Student: The target is a bacterial DUF6883 domain-containing protein.

Target sequence: MGRFKAAFFLALGYSSENWRQLEADLRSQHLSQDATPEERSQYGQKYTIRATLVGPSGGSADVVSVWVVPTGEEFPRFLTAYQEGR

Starting minibinder sequence: QLRLFRRENGLYDELLEAEKEGKGVEEFSRIYKRLYAPILEDLDEEEREEVVDIMMKIHESIEAEQRARQ

Here is the predicted structure of the unmutated complex.
């Protein structure tokens, strides 16, 4: 089910105190993967990336991260991430 | 079958608009809480606030890094 996916960050060992670790792990483990283009709007082209995320606890989860390349810009901005159910 | 991207697409656009307008932490927090509301209902209030805080900090950090590259 999809309704517990945001809590996975806490289970993997992420918190407000080490949020930079989550950013680094998303950059290294997700931004290195192929992105799937999603619906475009006047604000930009949205993408999703599905890949495993291994956290500080050593646990892992299948994660979907959502990014956008805003109209007129070149680089993706992070919007959100959540655990995908299997 | 739940596709988070499609379910709350308008809220993603609100985040981008708030950033262009230079809105503060309170407006971003409000939008993120709405974005995550369907997923967060099984978490207690403290857990919900922590998840929202983490996501907002990552969003802001990536934005700031990209501005610094300009």
């Amino acid at each position: 089910m999809g309704r517990f996916k945001a809590a996975f960050f806490l289970a993997l060992g992420y918190s407000s105190e080490n949020w930079r670790q989550l950013e680094a792990d998303l950059r290294s483990q997700h931004l290195s993967q192929d992105a799937t283009p999603e619906e475009r709007s006047q604000y930009g082209q949205k993408y999703t990336i599905r890949a495993t995320l291994v956290g500080p606890s050593g646990g892992s989860a299948d994660v979907v991260s959502v990014w956008v390349v805003p109209t007129g810009e070149e680089f993706p901005r992070f919007l959100t991430a959540y655990q995908e159910g299997r | 079958q739940l596709r988070l991207f499609r379910r709350e697409n308008g809220l993603y656009d609100e985040l981008l608009e708030a950033e262009k307008e230079g809105k503060g932490v309170e407006e971003f927090s409000r939008i993120y809480k709405r974005l995550y509301a369907p997923i967060l209902e099984d978490l207690d209030e403290e857990e919900r606030e922590e998840v929202v805080d983490i996501m907002m900090k990552i969003h802001e950090s990536i934005e700031a890094e990209q501005r610094a590259r300009q």

None of these binders has been made or tested; the structures and binding effects are all predictions.

The first candidate is E17Q+E63Q. The binder's Glu17, in helix 1, rests against target Tyr43, and its Glu63, in helix 3, forms a salt bridge with target Arg77. Would this variant outcompete the starting design?

Tutor: Plausibly not; they look evenly matched in the predictions. Each glutamine hydrogen-bonds to the same partner, which may offset the lost salt bridge. The starting design remains the parent.

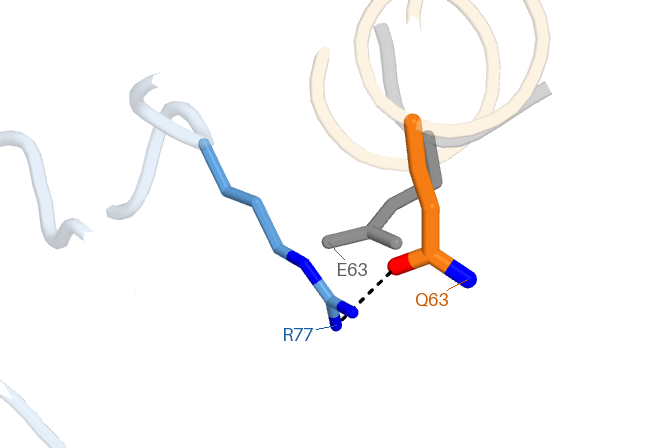
E63Q beside target Arg77, with the old side chain gray, the new one orange and target residues blue. Dashes in these pictures mark polar contacts in a single prediction; the discussion ignores those that don't recur across predictions.

Student: Val51, in binder helix 3, only grazes target Ala6 and Leu10. Would V51K disrupt binding?

Tutor: Yes, predicted binding suffers. The variant cannot be placed reliably, so its contacts are unknown. A long, charged side chain may be unwelcome beside these nonpolar residues.

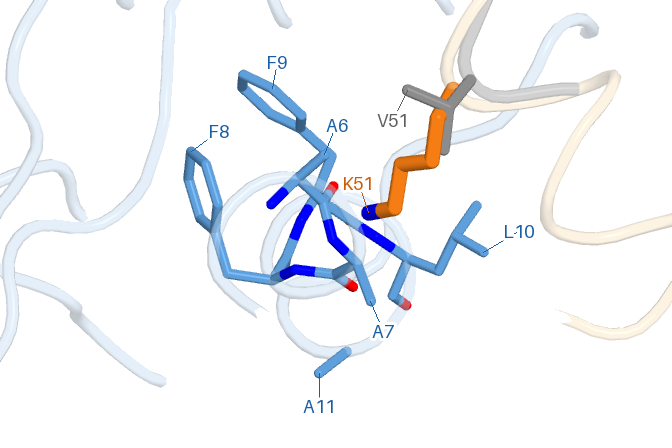
V51K overlaid on the parent's pose, near target Ala6, Phe9 and Leu10.

Student: Lys57, on the same helix, lies against target Trp19. If we introduce K57L, should we expect improvement?

Tutor: No, expect a decline, again with an uncertain pose. Lysine can lay its chain and positive charge along an aromatic ring, which leucine perhaps cannot mimic.

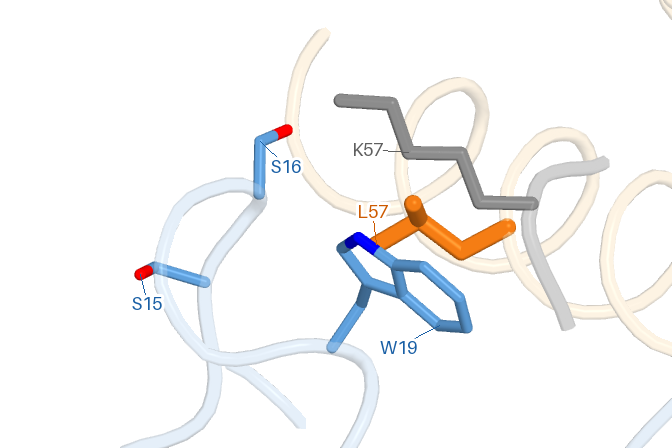
K57L overlaid on the parent's pose, near target Ser15, Ser16 and Trp19.

Student: Leu4, in the binder's opening loop, contacts target Tyr82. Would L4I outcompete the parent?

Tutor: Plausibly not; they are predicted to be about level, so the parent stays. The variant's pose is too doubtful for contacts to explain the tie.

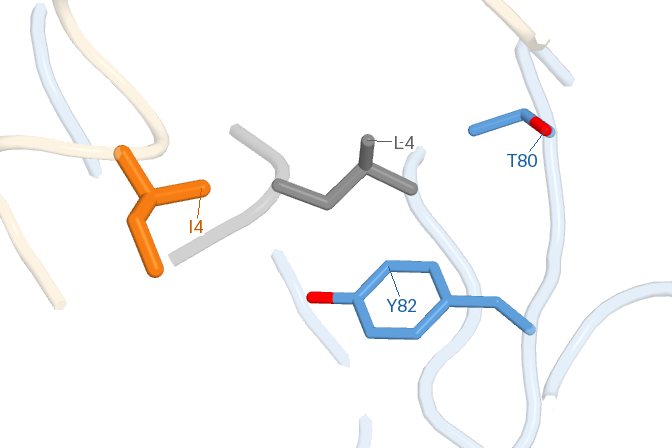
L4I overlaid on the parent's pose, near target Thr80 and Tyr82.

Student: Would L4F, putting a ring beside that same target Tyr82, disrupt binding?

Tutor: No, modelled binding looks undisturbed. Phenylalanine keeps the contact, suggesting that the position tolerates several hydrophobic shapes. Leucine is retained.

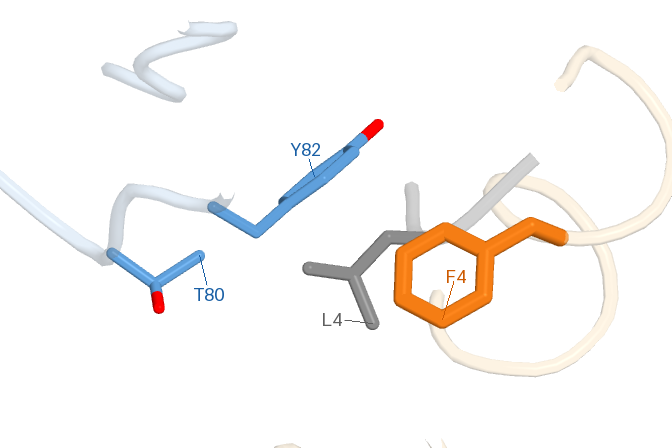
L4F beside target Thr80 and Tyr82.

Student: In binder helix 2, Tyr36 hydrogen-bonds to target Thr80 and the Ala81 backbone. In helix 3, Met55 sits against target Phe9 and Phe78, and Lys57 against target Trp19. Should we expect Y36F+M55E+K57H to improve the binder?

Tutor: No, expect a decline, with no dependable pose. Losing the tyrosine hydroxyl, putting a charge against two phenylalanines and replacing the lysine could each hurt, but their effects cannot be separated.

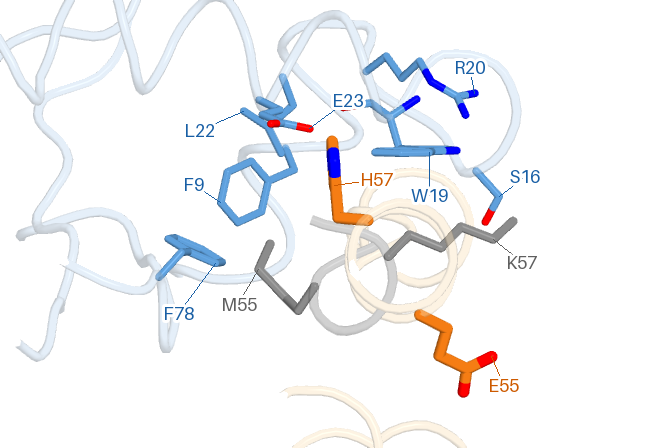
M55E+K57H overlaid on the parent's pose, near target Phe9, Trp19 and Phe78.

Student: Tyr12, in binder helix 1, touches target Lys46, Val66, Leu79 and Thr80. The binder's Ile39, in helix 2, meets target Ala6, and its Glu63 pairs with target Arg77. Would Y12L+I39L+E63V outcompete the parent?

Tutor: Yes, the predictions suggest it would, and it becomes the parent. Leu12 keeps target Lys46 and Leu79, Leu39 reaches target Phe4 and Tyr82, and Val63 merely brushes target Arg77. The leucines may fit better, though no single mutation can take credit. Once again, the salt bridge from position 63 seems dispensable.

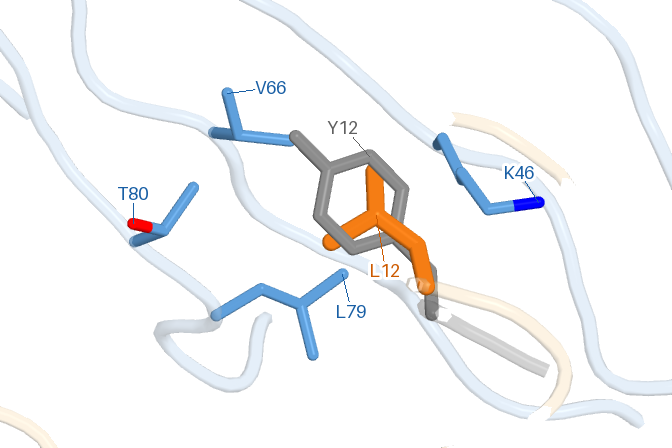
Y12L among target Lys46, Val66, Leu79 and Thr80.

Student: In this parent, loop residue Leu40 skims target Ala6, while Gln66, in helix 3, hydrogen-bonds to target Arg77. Would L40A+Q66N disrupt binding?

Tutor: No, it enhances predicted binding, and both mutations carry forward. Ala40 still makes little contact, but Asn66 lies against target Phe75 and hydrogen-bonds to the Pro76 backbone. The binder's Leu39 and His59 also gain hydrogen bonds to the backbones of target Ala6 and Phe78, respectively. The shorter amide, the trimmed loop residue or both may help the helices settle.

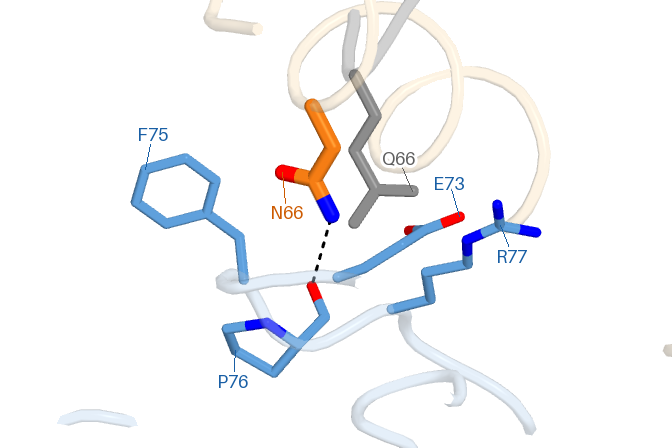
Q66N near target Phe75, Pro76 and Arg77.

Student: Ile62, in binder helix 3, nestles among target Glu23, Trp67 and Phe78. If we introduce I62T, should we expect improvement?

Tutor: Yes, improvement is expected, making this the parent. Thr62 trades target Trp67 for Arg77, keeps the other neighbours and hydrogen-bonds to the target's Phe78 backbone. Binder Asn66 adds a bond to the target's Phe75 backbone. Threonine is branched like isoleucine, so it probably preserves packing while its hydroxyl satisfies a backbone polar group.

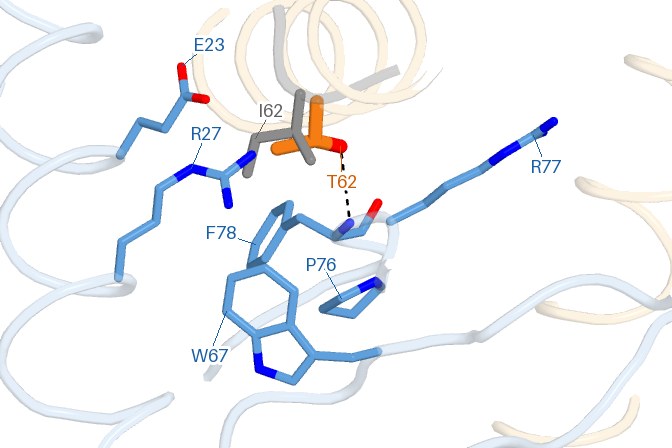
I62T among target Glu23, Trp67, Arg77 and Phe78.

Student: Gln1, at the binder's tip, has no lasting target contact. Would Q1G outcompete the parent?

Tutor: Plausibly not; they are computed to be evenly matched, and the parent stays. Gly1 just grazes target Thr36, probably too lightly to matter.

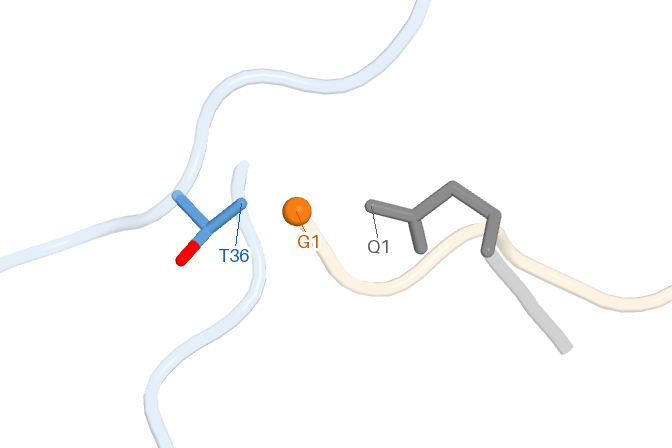
Q1G near target Thr36, with the parent overlaid on the variant's pose.

Student: Asn9, in binder helix 1, hydrogen-bonds to target Lys46. Would N9D disrupt binding?

Tutor: Yes, binding is predicted to weaken, although Asp9 forms a salt bridge with that lysine. The contacts don't explain the loss. Binder Asp13 already pairs with the same lysine, so perhaps a second acid cannot repay the cost of shedding water.

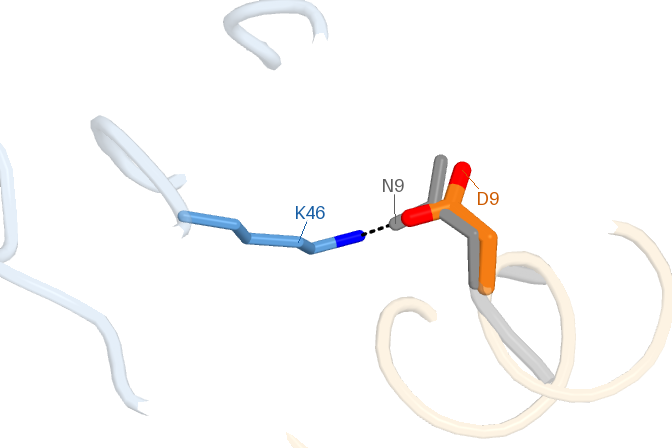
N9D beside target Lys46.

Student: L12Y+L39I+T62I restores three starting residues. Binder Leu12 currently touches target Leu79 and Thr80; binder Leu39 meets target Phe4, Lys5, Ala6 and Tyr82; and binder Thr62 bonds to the target's Phe78 backbone. Should we expect improvement?

Tutor: No, expect a decline. Tyr12 regains its broader contacts, but Ile39 keeps only target Ala6, and Ile62 loses the backbone bond. Undoing I62T could be enough to account for this, so the other reversals remain hard to judge.

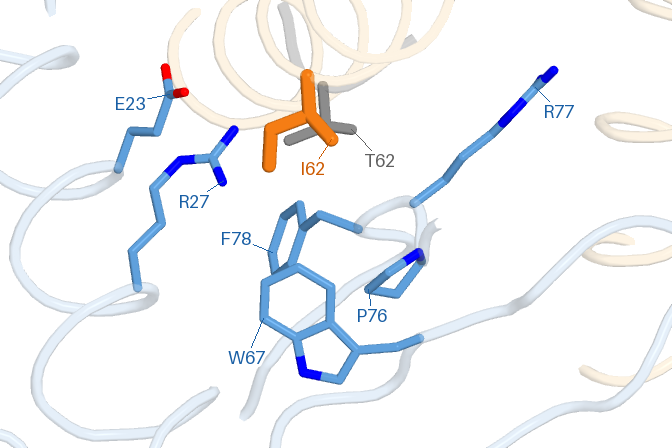
T62I among target Glu23, Trp67, Arg77 and Phe78.

Student: Leu16, in binder helix 1, fits against target Tyr43, Val68 and Leu79. Would L16K outcompete the parent?

Tutor: No, it is predicted to lose. Lys16 retains only target Tyr43, and the salt bridge from binder Asp13 to target Lys46 disappears. This hydrophobic patch probably accommodates a charge poorly.

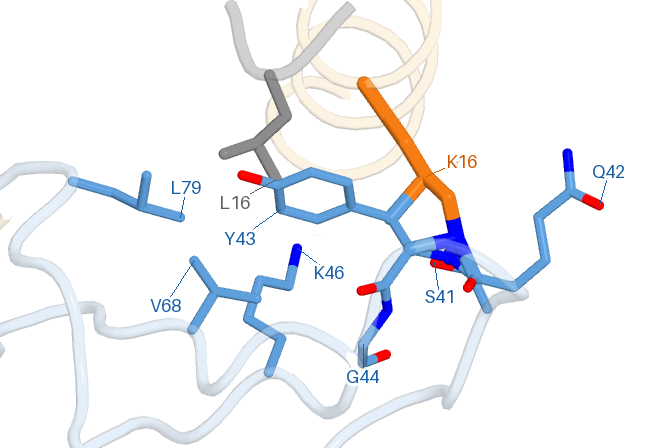
L16K near target Tyr43, Lys46, Val68 and Leu79.

Student: Consider N9E+E65R+R67Q. Binder Asn9 bonds to target Lys46. In binder helix 3, Glu65 pairs with target Arg27 but sits near the target's like-charged Glu23, while Arg67 lies close to target Arg77. Would this combination disrupt binding?

Tutor: Yes, modelled binding is disrupted. Glu9 pairs with target Lys46 but approaches target Glu39. Arg65 pairs with target Glu23 but presses against target Arg27, and Gln67 has no stable contact. Each new attraction comes with a repulsion, which may explain the decline, though no mutation is isolated.

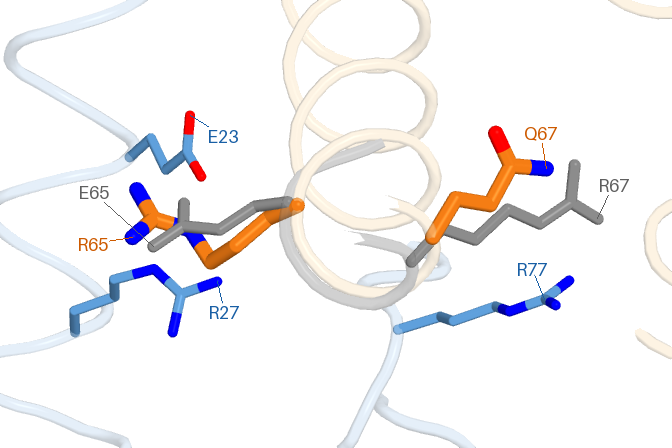
E65R+R67Q near target Glu23, Arg27 and Arg77.

Student: Tyr32, in binder helix 2, hydrogen-bonds to the backbone of target Leu79. If we introduce Y32F, should we expect improvement?

Tutor: No, expect a decline. Phe32 hardly reaches that leucine, and binder Asn9 loses its bond to target Lys46. Since only a hydroxyl is removed, its backbone hydrogen bond likely serves as an anchor.

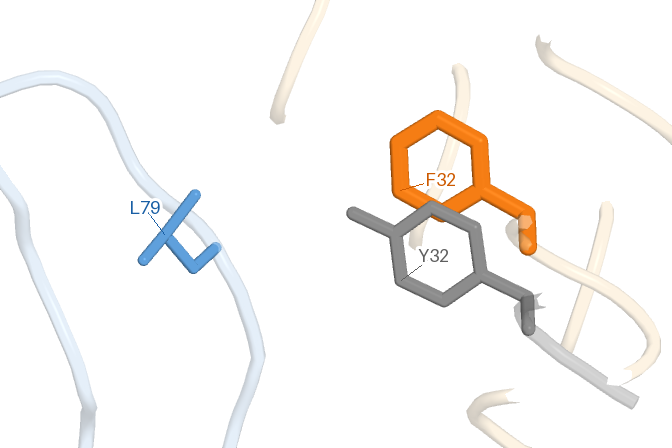
Y32F beside target Leu79.

Student: Leu43, in the loop between binder helices 2 and 3, leans on target Ala7. Would L43G outcompete the parent?

Tutor: Yes, it is predicted to, and it becomes the parent. Gly43 has no persistent target contact, but binder Glu50 and Val51 now reach target Leu10, and binder Asp13 regains a hydrogen bond to target Ser41. The benefit may be indirect, with glycine letting the loop turn so that the helices sit better.

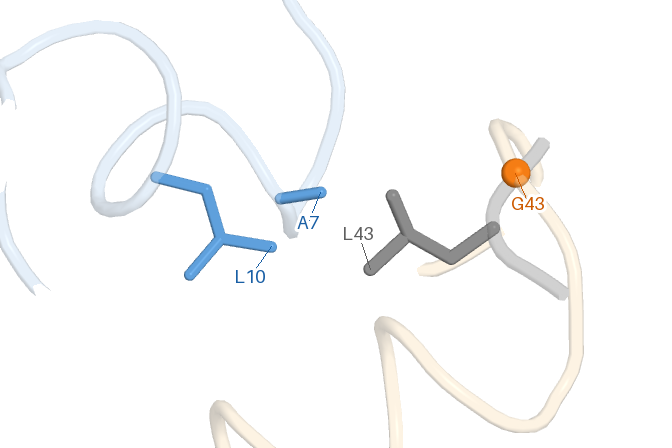
L43G near target Ala7 and Leu10.

Student: Binder Leu4 now rests on target Glu38, Thr48 and Val66. Ile54, in binder helix 3, touches target Ser15, Ser16 and Trp19. Would L4E+I54M disrupt binding?

Tutor: Yes, predicted binding falls sharply. Glu4 loses its hold on the target, Met54 shifts to target Tyr14, Ser15 and Trp19, and binder Leu35 and Met55 both lose target Thr80. Repulsion from target Glu38, a poorer fit of methionine or both could be responsible.

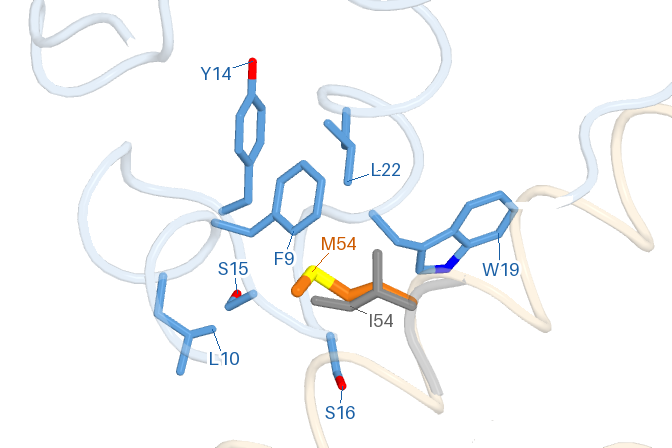
I54M near target Tyr14, Ser15, Ser16 and Trp19.

Student: Which design comes out best overall?

Tutor: The one carrying Y12L+I39L+L40A+L43G+I62T+E63V+Q66N. It is predicted to be far better than the start, and its interface is modelled with confidence.

Final sequence: QLRLFRRENGLLDELLEAEKEGKGVEEFSRIYKRLYAPLAEDGDEEEREEVVDIMMKIHESTVAENRARQ

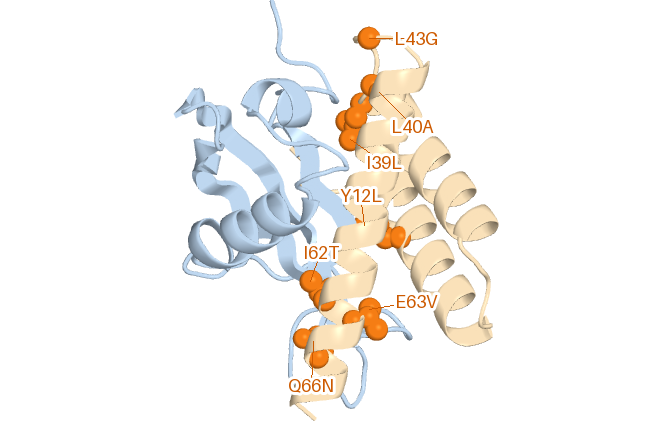
The final complex, with the target pale blue, the binder pale orange and side chains that differ from the start as orange spheres.

Student: What does this target want from a binder?

Tutor: The predictions favor hydrogen bonds to the target's backbone between Phe75 and Ala81, supplied by the binder's Tyr32, Tyr36, His59, Thr62 and Asn66. Single mutations support the hydroxyls at 32 and 62; the case for the others rests on contacts and combined mutations.

Around those bonds, they favor hydrophobic packing: binder Leu16 against target Tyr43, Val68 and Leu79, binder Leu12 against target Leu79 and Thr80, and binder Met55 and Ile58 around target Phe78. They also favor neutral Asn9 alongside Asp13, both facing target Lys46, lysine at 57 beside target Trp19, and glycine in the loop at 43. Binder position 4 accepts several hydrophobic residues, and 63 needs no salt bridge.

They argue against lysine at binder positions 16 or 51, an acid at 9, leucine at 57, phenylalanine at 32 and especially L4E+I54M. Here, a new salt bridge is no guarantee of better predicted binding, while a well-placed hydroxyl can make the difference.